Fitting a helical minibinder to a hydrophobic patch on an AB hydrolase

The site posed a problem of mixed chemistry: a helical surface rich in leucine, with a tryptophan and a methionine among the nonpolar side chains and basic residues along its margins. A binder had to cover that greasy surface while accommodating the charges beside it. The target was an AB hydrolase-1 domain-containing protein from Pseudomonadota, and the binder a 63-residue helical miniprotein. Nothing here was made or assayed; the structures and binding effects are all predictions.

Target sequence: MDMIGKLGFGTVELMGFLLGGFVAQDIALKAPGRVRKLILTGTGPAGGAGIERVGAVSWPLILKGMLTLRDPKTYLFFTSTPNGRRAANDFLARLKERKLDRDKGPTPRAFLRQLAAIKAWGRQAPQDLGRIRIPVLVANGDNDIMVPTSNSRDLARRIPNADLVIYEDAGHGGIFQYHAEFVPKALAFLAA

Starting binder: GKTPEENARDFVRALANPDSSEEERMDAMMGLYRAIKTKYKDLSPDEQAEVHAELMEEFRAKL

Folding the sequences together gives this model.
């Protein structure tokens, strides 16, 4: 999970995916004058529905990936439709073509810490998202099983100045599947 | 060491047991990963497909 900031004089623009989205929300709430725009992808609010159950959802799909000799992201990030399977194959092929991060998976201990952090976020009391007054872009697939898509709709509803994009027949990896649409949208959002 | 099949059964048991910790599930996953990596390292694509078919048949109901 990633959080990308662009530094400027006194303020930053933040983009977060999953855990990076949790951190980005915290930063926007704890340092409100330091964040001028926020992009939240594949993520959800503190206490969001289903987030606590990420382990129960993920482990069976990790097992499935191992037994089918496929990268578990195939099942974790993408839908099982023909479109979703093509998206998974394309995504994994793009990762393989880079060749620069072959030793880059999280260690078992780091993975467990990430899992614990996600579950803790899901158990946390709701934050006052109405205090996030800056422009926010929220994006996800319409069938995110890791962080149920209802959480993205929840973020967009509760944050006063939010735009919502939901990609059809897409999961947790929706922004990767629809990168040709997402990237220009995100850049236009940041430029405005 | 355990076969991939034995490790897969251990992983399934860890998933089915509500008292299993996340660490226990990770340990089971890593056992399976190492067993698969060891068994498949020298296999041709056709041989890998045969092993894959056998594993899938045993664990089809769990997927």
């Amino acid at each position: 999970m990633d959080m990308i900031g662009k530094l400027g004089f006194g303020t930053v623009e933040l983009m977060g995916f999953l855990l990076g989205g949790f951190v980005a929300q915290d930063i926007a709430l704890k340092a409100p004058g330091r964040v001028r725009k926020l992009i939240l992808t594949g993520t959800g609010p503190a206490g969001g529905a289903g987030i606590e159950r990420v382990g129960a959802v993920s482990w069976p799909l990790i097992l499935k990936g191992m037994l089918t000799l496929r990268d578990p992201k195939t099942y974790l990030f993408f839908t099982s439709t023909p479109n979703g399977r093509r998206a998974a194959n394309d995504f994994l092929a793009r990762l393989k073509e880079r060749k620069l991060d072959r030793d880059k998976g999280p260690t078992p201990r780091a993975f467990l810490r990430q899992l614990a952090a996600i579950k803790a976020w899901g158990r946390q009391a709701p934050q006052d998202l109405g205090r996030i007054r800056i422009p926010v872009l929220v994006a996800n697939g319409d069938n995110d099983i890791m962080v149920p898509t209802s959480n993205s709709r929840d973020l967009a509803r509760r944050i006063p100045n939010a735009d919502l994009v939901i990609y059809e027949d897409a999961g947790h990896g929706g922004i990767f599947q629809y990168h040709a649409e997402f990237v220009p949208k995100a850049l236009a959002f940041l430029a405005a | 060491g355990k076969t991939p099949e034995e490790n897969a059964r251990d992983f399934v048991r860890a998933l089915a047991n509500p008292d299993s910790s996340e660490e226990e599930r990770m340990d089971a996953m890593m056992g399976l990963y190492r067993a698969i990596k060891t068994k498949y390292k020298d296999l041709s694509p056709d041989e890998q497909a045969e092993v894959h078919a056998e594993l899938m048949e045993e664990f089809r109901a769990k997927l």

In the starting model, the binder's first helix laid F11 and L15 against target W59. Its second helix ran from E22, near target K119, through M26 and M29 to L32 and I36, which rested on target M66. The third helix met target L67, T68 and L69. This design served as the initial lead.

With E22I+L63F in place, predicted binding fell sharply. Binder E22, on the second helix, had hydrogen-bonded to target W59, packed against L115 and formed a salt bridge with K119, while the binder's terminal L63 only grazed target L67. Isoleucine can make neither polar interaction, but the mutant could not be placed reliably, and the two substitutions could not be judged separately.

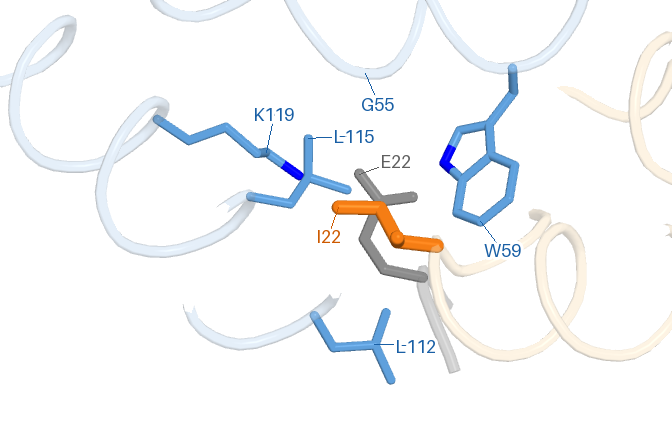
E22I, with the mutant laid onto the earlier pose, showing the old side chain in gray, the new one in orange and target G55, W59, L112, L115 and K119 in blue. These views use one predicted model apiece and draw its polar contacts as dashes; the description keeps to bonds found in a majority of the models.

Looking at L15F, the computed verdict on binding was strongly unfavorable. Binder L15 had sat against target W59 and P60, and no dependable pose emerged with phenylalanine. Both side chains are hydrophobic, so I would suspect shape: a rigid ring may not have fitted where the smaller leucine did.

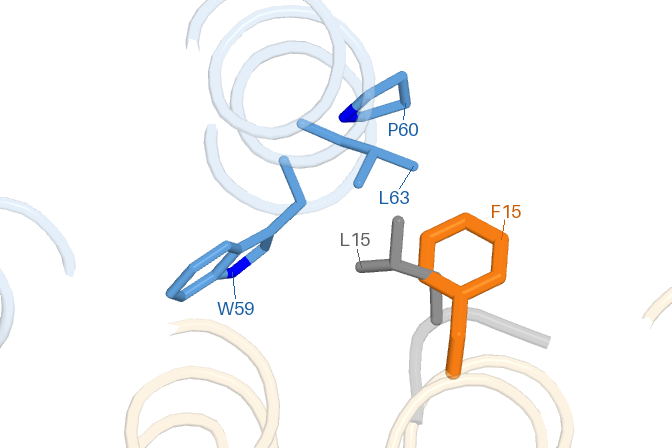
L15F beside target W59, P60 and L63.

Here M29F lowered predicted binding. Binder M29, midway along the second helix, had nestled among target W59, I62 and M66. The mutant's placement was uncertain, but methionine can bend around its neighbors in a way an aromatic ring cannot, which may account for the loss.

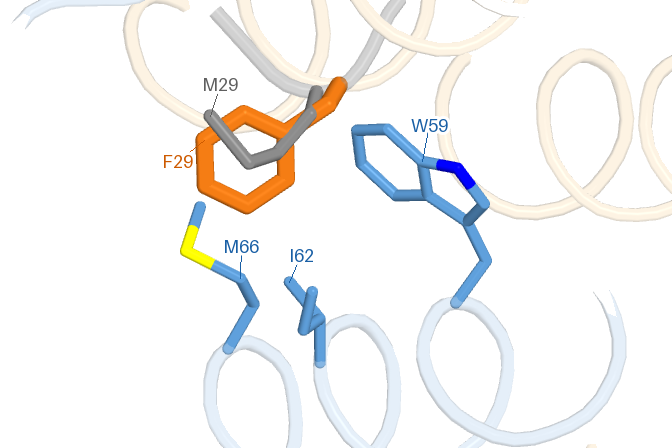
M29F beside target W59, I62 and M66.

For the binder carrying E22N, modelled association was heavily disfavored relative to the current lead. No credible pose remained to inspect. Asparagine is polar but neutral, and one carbon shorter than glutamate, so it plausibly could not reach target W59 while also lying against L115.

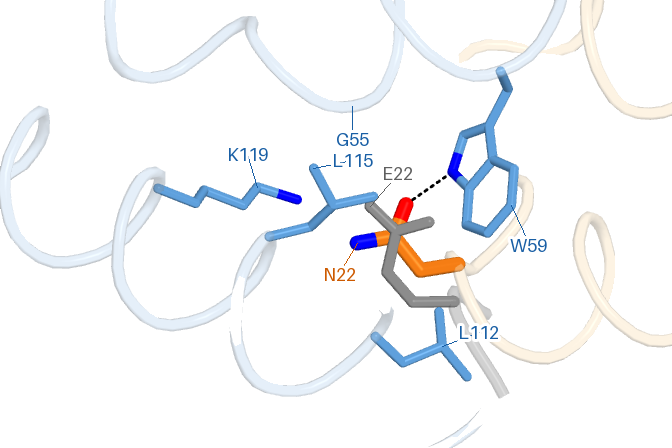
E22N among target G55, W59, L112, L115 and K119.

With E22L in place, expected binding dropped steeply, and the complex was again poorly defined. Leucine might have seemed a natural partner for target L115, but it offers no acceptor for the indole NH of W59 and nothing polar to K119. Hydrophobic packing alone apparently did not suffice at this position.

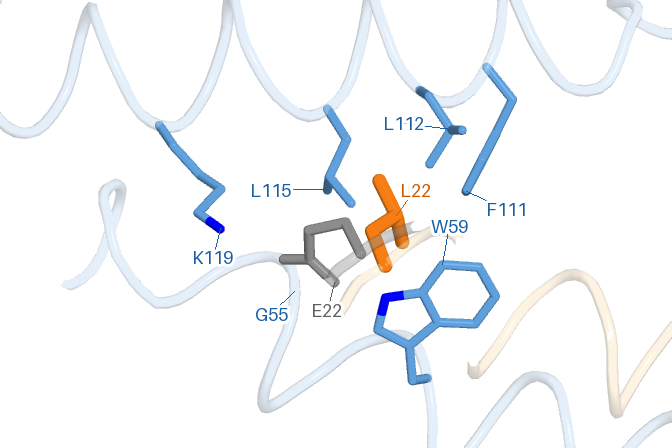
E22L laid onto the earlier pose, with target G55, W59, F111, L112, L115 and K119.

Looking at E22L+L32F, the prediction was also strongly unfavorable. Binder L32 had leaned on target M66, but without a trustworthy pose there was no telling what the ring did there. E22L had been very damaging by itself, so this mutant showed only that L32F did not rescue it.

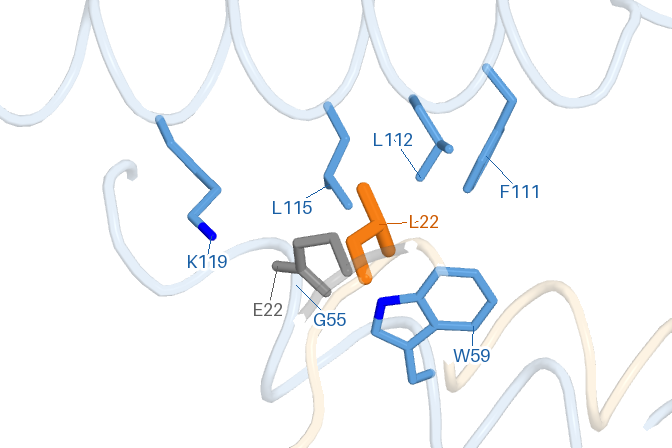
E22L from the double mutant, laid onto the earlier pose, with target G55, W59, F111, L112, L115 and K119.

Here G31A raised predicted binding, and the mutant became the current lead. Neither glycine nor alanine at this second-helix position made lasting contact with the target, although binder L63 now packed against target L67. Alanine favors helix far more than glycine does, so the gain may have come from steadying the helix that carried M26, M29 and L32.

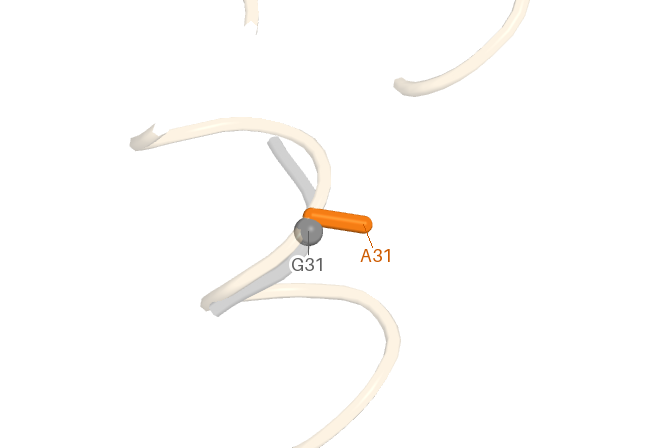
G31A, with no target residue near enough to draw.

For the binder carrying L55R, computed association was favored over the current lead, and the substitution was kept alongside G31A. Binder L55, on the third helix, had touched target L67; arginine reached both L67 and T68. Its long aliphatic stem could presumably pack like leucine while leaving the charge in solvent. Elsewhere, binder A8, E23 and V51 picked up target L67, L112 and L69, respectively, while binder H52 left L69 and the terminal leucine left K64 and L67, so the benefit need not have been purely local.

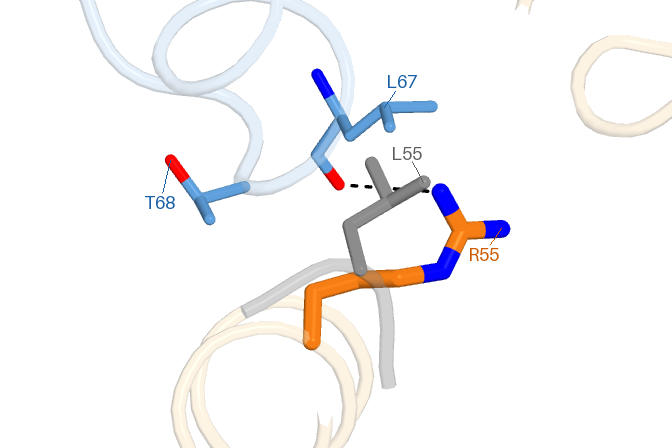
L55R beside target L67 and T68, with the old binder laid onto the new pose.

With D27K+H52F in place, predicted binding rose markedly, and both substitutions joined the current lead. Binder position 27 made no persistent target contact with either charge. Binder H52 had hydrogen-bonded to the backbone of target T68 and rested against R70, whereas F52, in a shifted pose, lay on target P60, L63 and L67, a nonpolar surface well suited to a phenyl ring.

The shift also brought binder F11 onto target P60 and L15 onto A56, and let the backbone of binder P18 hydrogen-bond to target R123. In exchange, binder A8, F11 and M26 gave up target L67, L63 and P108, respectively. F52 offered the more visible explanation, but neither substitution was tried alone, so the credit belonged to the pair.

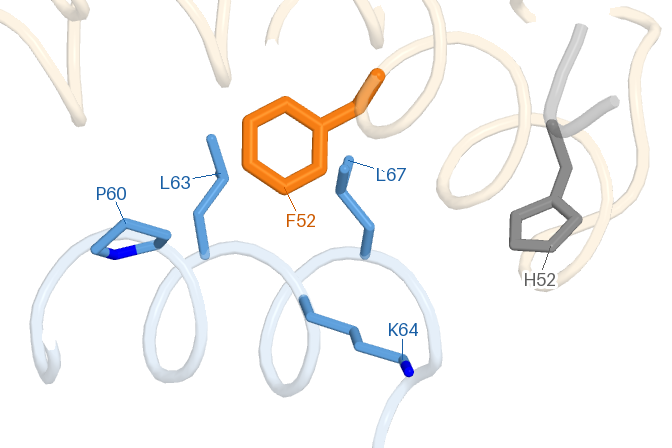
H52F beside target P60, L63, K64 and L67, with the old binder laid onto the new pose.

Looking at T38E, the modelled verdict was strongly unfavorable. Binder position 38, on the second helix, had no stable contact with the target before or after, yet the binder adopted a different pose. The contacts did not explain the loss.

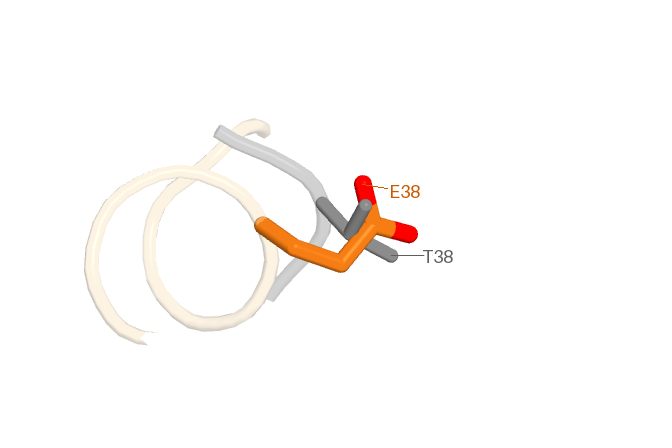
T38E, with the old binder laid onto the new pose and no target residue near enough to draw.

Here E22W greatly lowered expected binding. The tryptophan packed against target L112, abandoning glutamate's interactions with W59, L115 and K119. Binder E23 lost L112, and the backbone hydrogen bonds from binder P18 to target R123 and from binder S20 to target K119 disappeared. The bulky ring seemed to have unseated the neighboring loop as well.

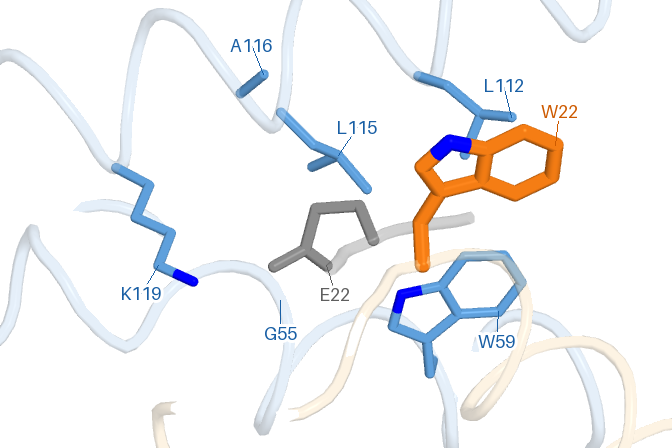
E22W among target G55, W59, L112, L115, A116 and K119.

For the binder carrying E23H, predicted association was on par with the current lead, which stayed unchanged. Histidine rested against target L112 just as glutamate had. Binder position 23 apparently supplied a modest packing surface with no need for a negative charge.

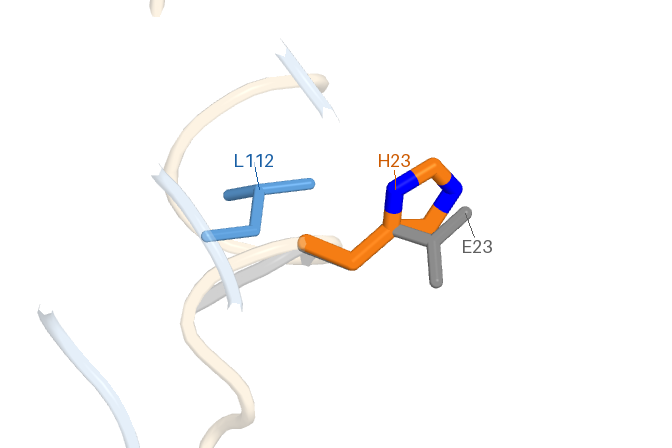
E23H beside target L112.

With V51I in place, computed binding stayed about level, and the substitution was not retained. In the shifted pose, binder V51 on the third helix no longer held a target contact, and isoleucine made none either. The extra carbon presumably had nothing on the target to cover.

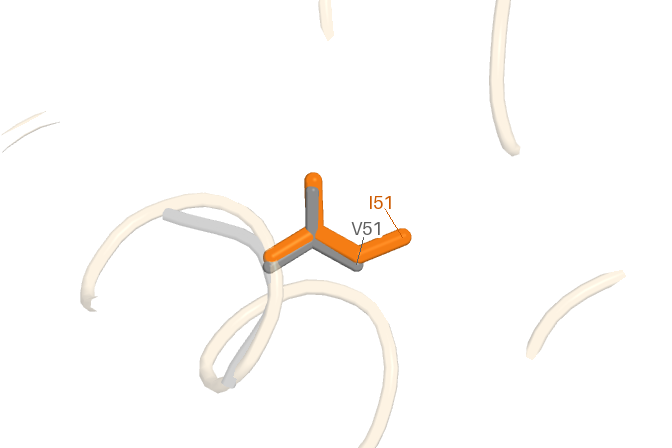
V51I, with no target residue near enough to draw.

Looking at E22Q+E23L, the predicted verdict was neutral, and neither substitution was carried forward. Binder Q22 kept the hydrogen bond to target W59 and the packing on L115 without the K119 salt bridge, while L23 still met target L112. Glutamine has glutamate's length and can accept a hydrogen bond, which suggested that reach and polarity mattered more than charge, although L23 could have offset a cost. Binder F52 also left target P60, L63 and L67, as binder F11 and M56 took up L63 and A49 took up L67. That patch could evidently be covered in more than one way.

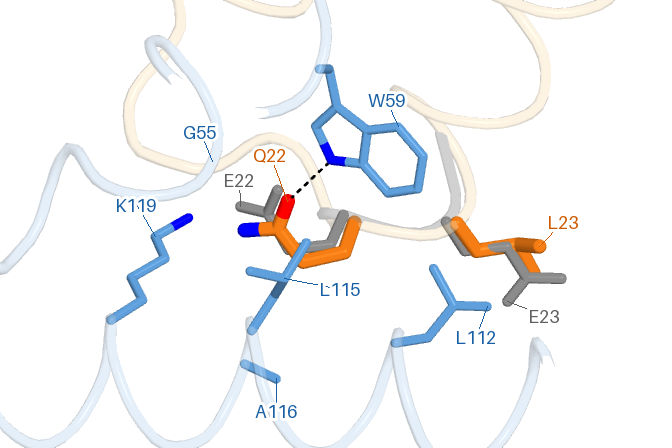
E22Q+E23L among target G55, W59, L112, L115, A116 and K119.

Here M29Y lowered modelled binding severely. In the current lead, binder M29 touched target W59, I62, L63 and M66; tyrosine kept all but M66. Binder M30 also lost M66, and F52 came off target P60 and L63, though binder A49 gained L67. Together with M29F, this suggested that a rigid ring fitted poorly at the center of the interface.

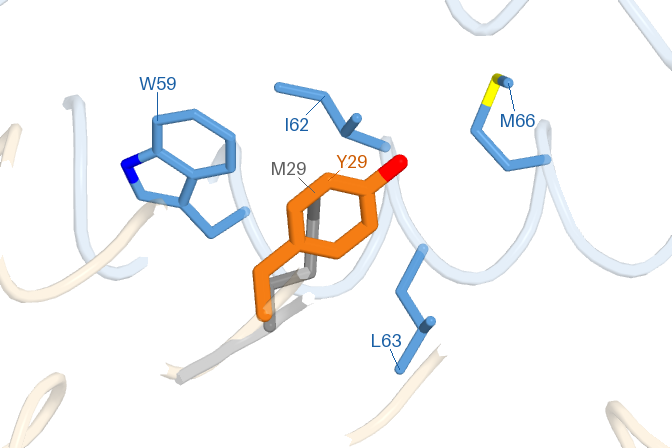
M29Y beside target W59, I62, L63 and M66.

For the binder carrying L63Q, expected association was comparable to that of the current lead, which was retained. The binder's terminal residue had by now no regular contact with the target, and glutamine added none, so its polarity probably mattered little.

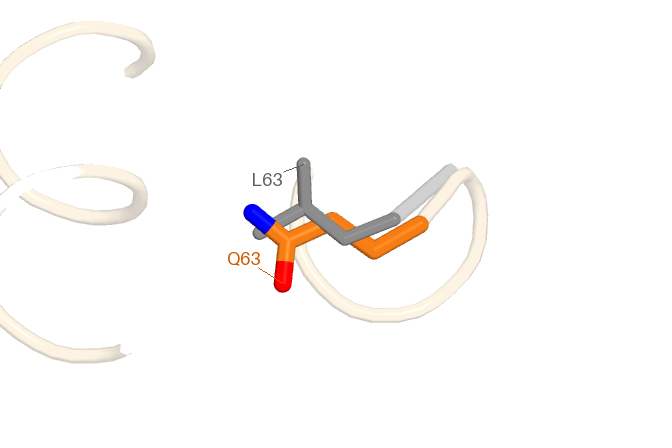
Binder L63Q, with no target residue near enough to draw.

The best design overall was therefore D27K+G31A+H52F+L55R. It was predicted to bind far better than the starting binder, with a confidently modelled interface.

Final binder: GKTPEENARDFVRALANPDSSEEERMKAMMALYRAIKTKYKDLSPDEQAEVFAERMEEFRAKL

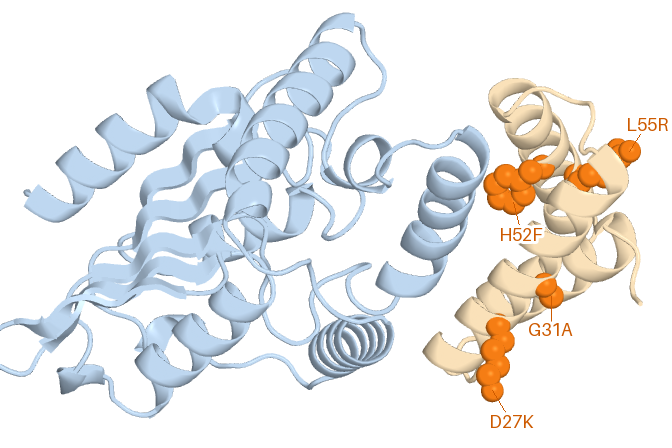
The final complex, with the target in pale blue, the binder in pale orange and the side chains that differ from the start as orange spheres.

What the predictions favored was close nonpolar coverage of the target's W59 to L67 stretch. Binder F11, L15, M26 and M29 surrounded target W59, while binder M30, L32, Y33 and I36 extended the cover across target L63, M66 and L67. Leucine was preferred at binder position 15 and flexible methionine at 29, with aromatic replacements best avoided at both. Phenylalanine at 52, introduced together with K27, suited the surface of target P60, L63 and L67. Helix-favoring alanine at 31 and arginine at 55 each helped, although neither was among the final interface contacts.

At the polar margin, the predictions favored a side chain of glutamate's length at binder position 22, able to hydrogen-bond to target W59 and lie along L115. Glutamine was tolerated there alongside L23, whereas shorter or hydrophobic replacements fared badly. Backbone hydrogen bonds from binder P18 and S20 to target R123 and K119, and a salt bridge from binder D46 to target R70, secured the edges of the model. Binder positions 23, 51 and 63 tolerated the changes tried, but glutamate at 38 was one to avoid, even though it did not touch the target.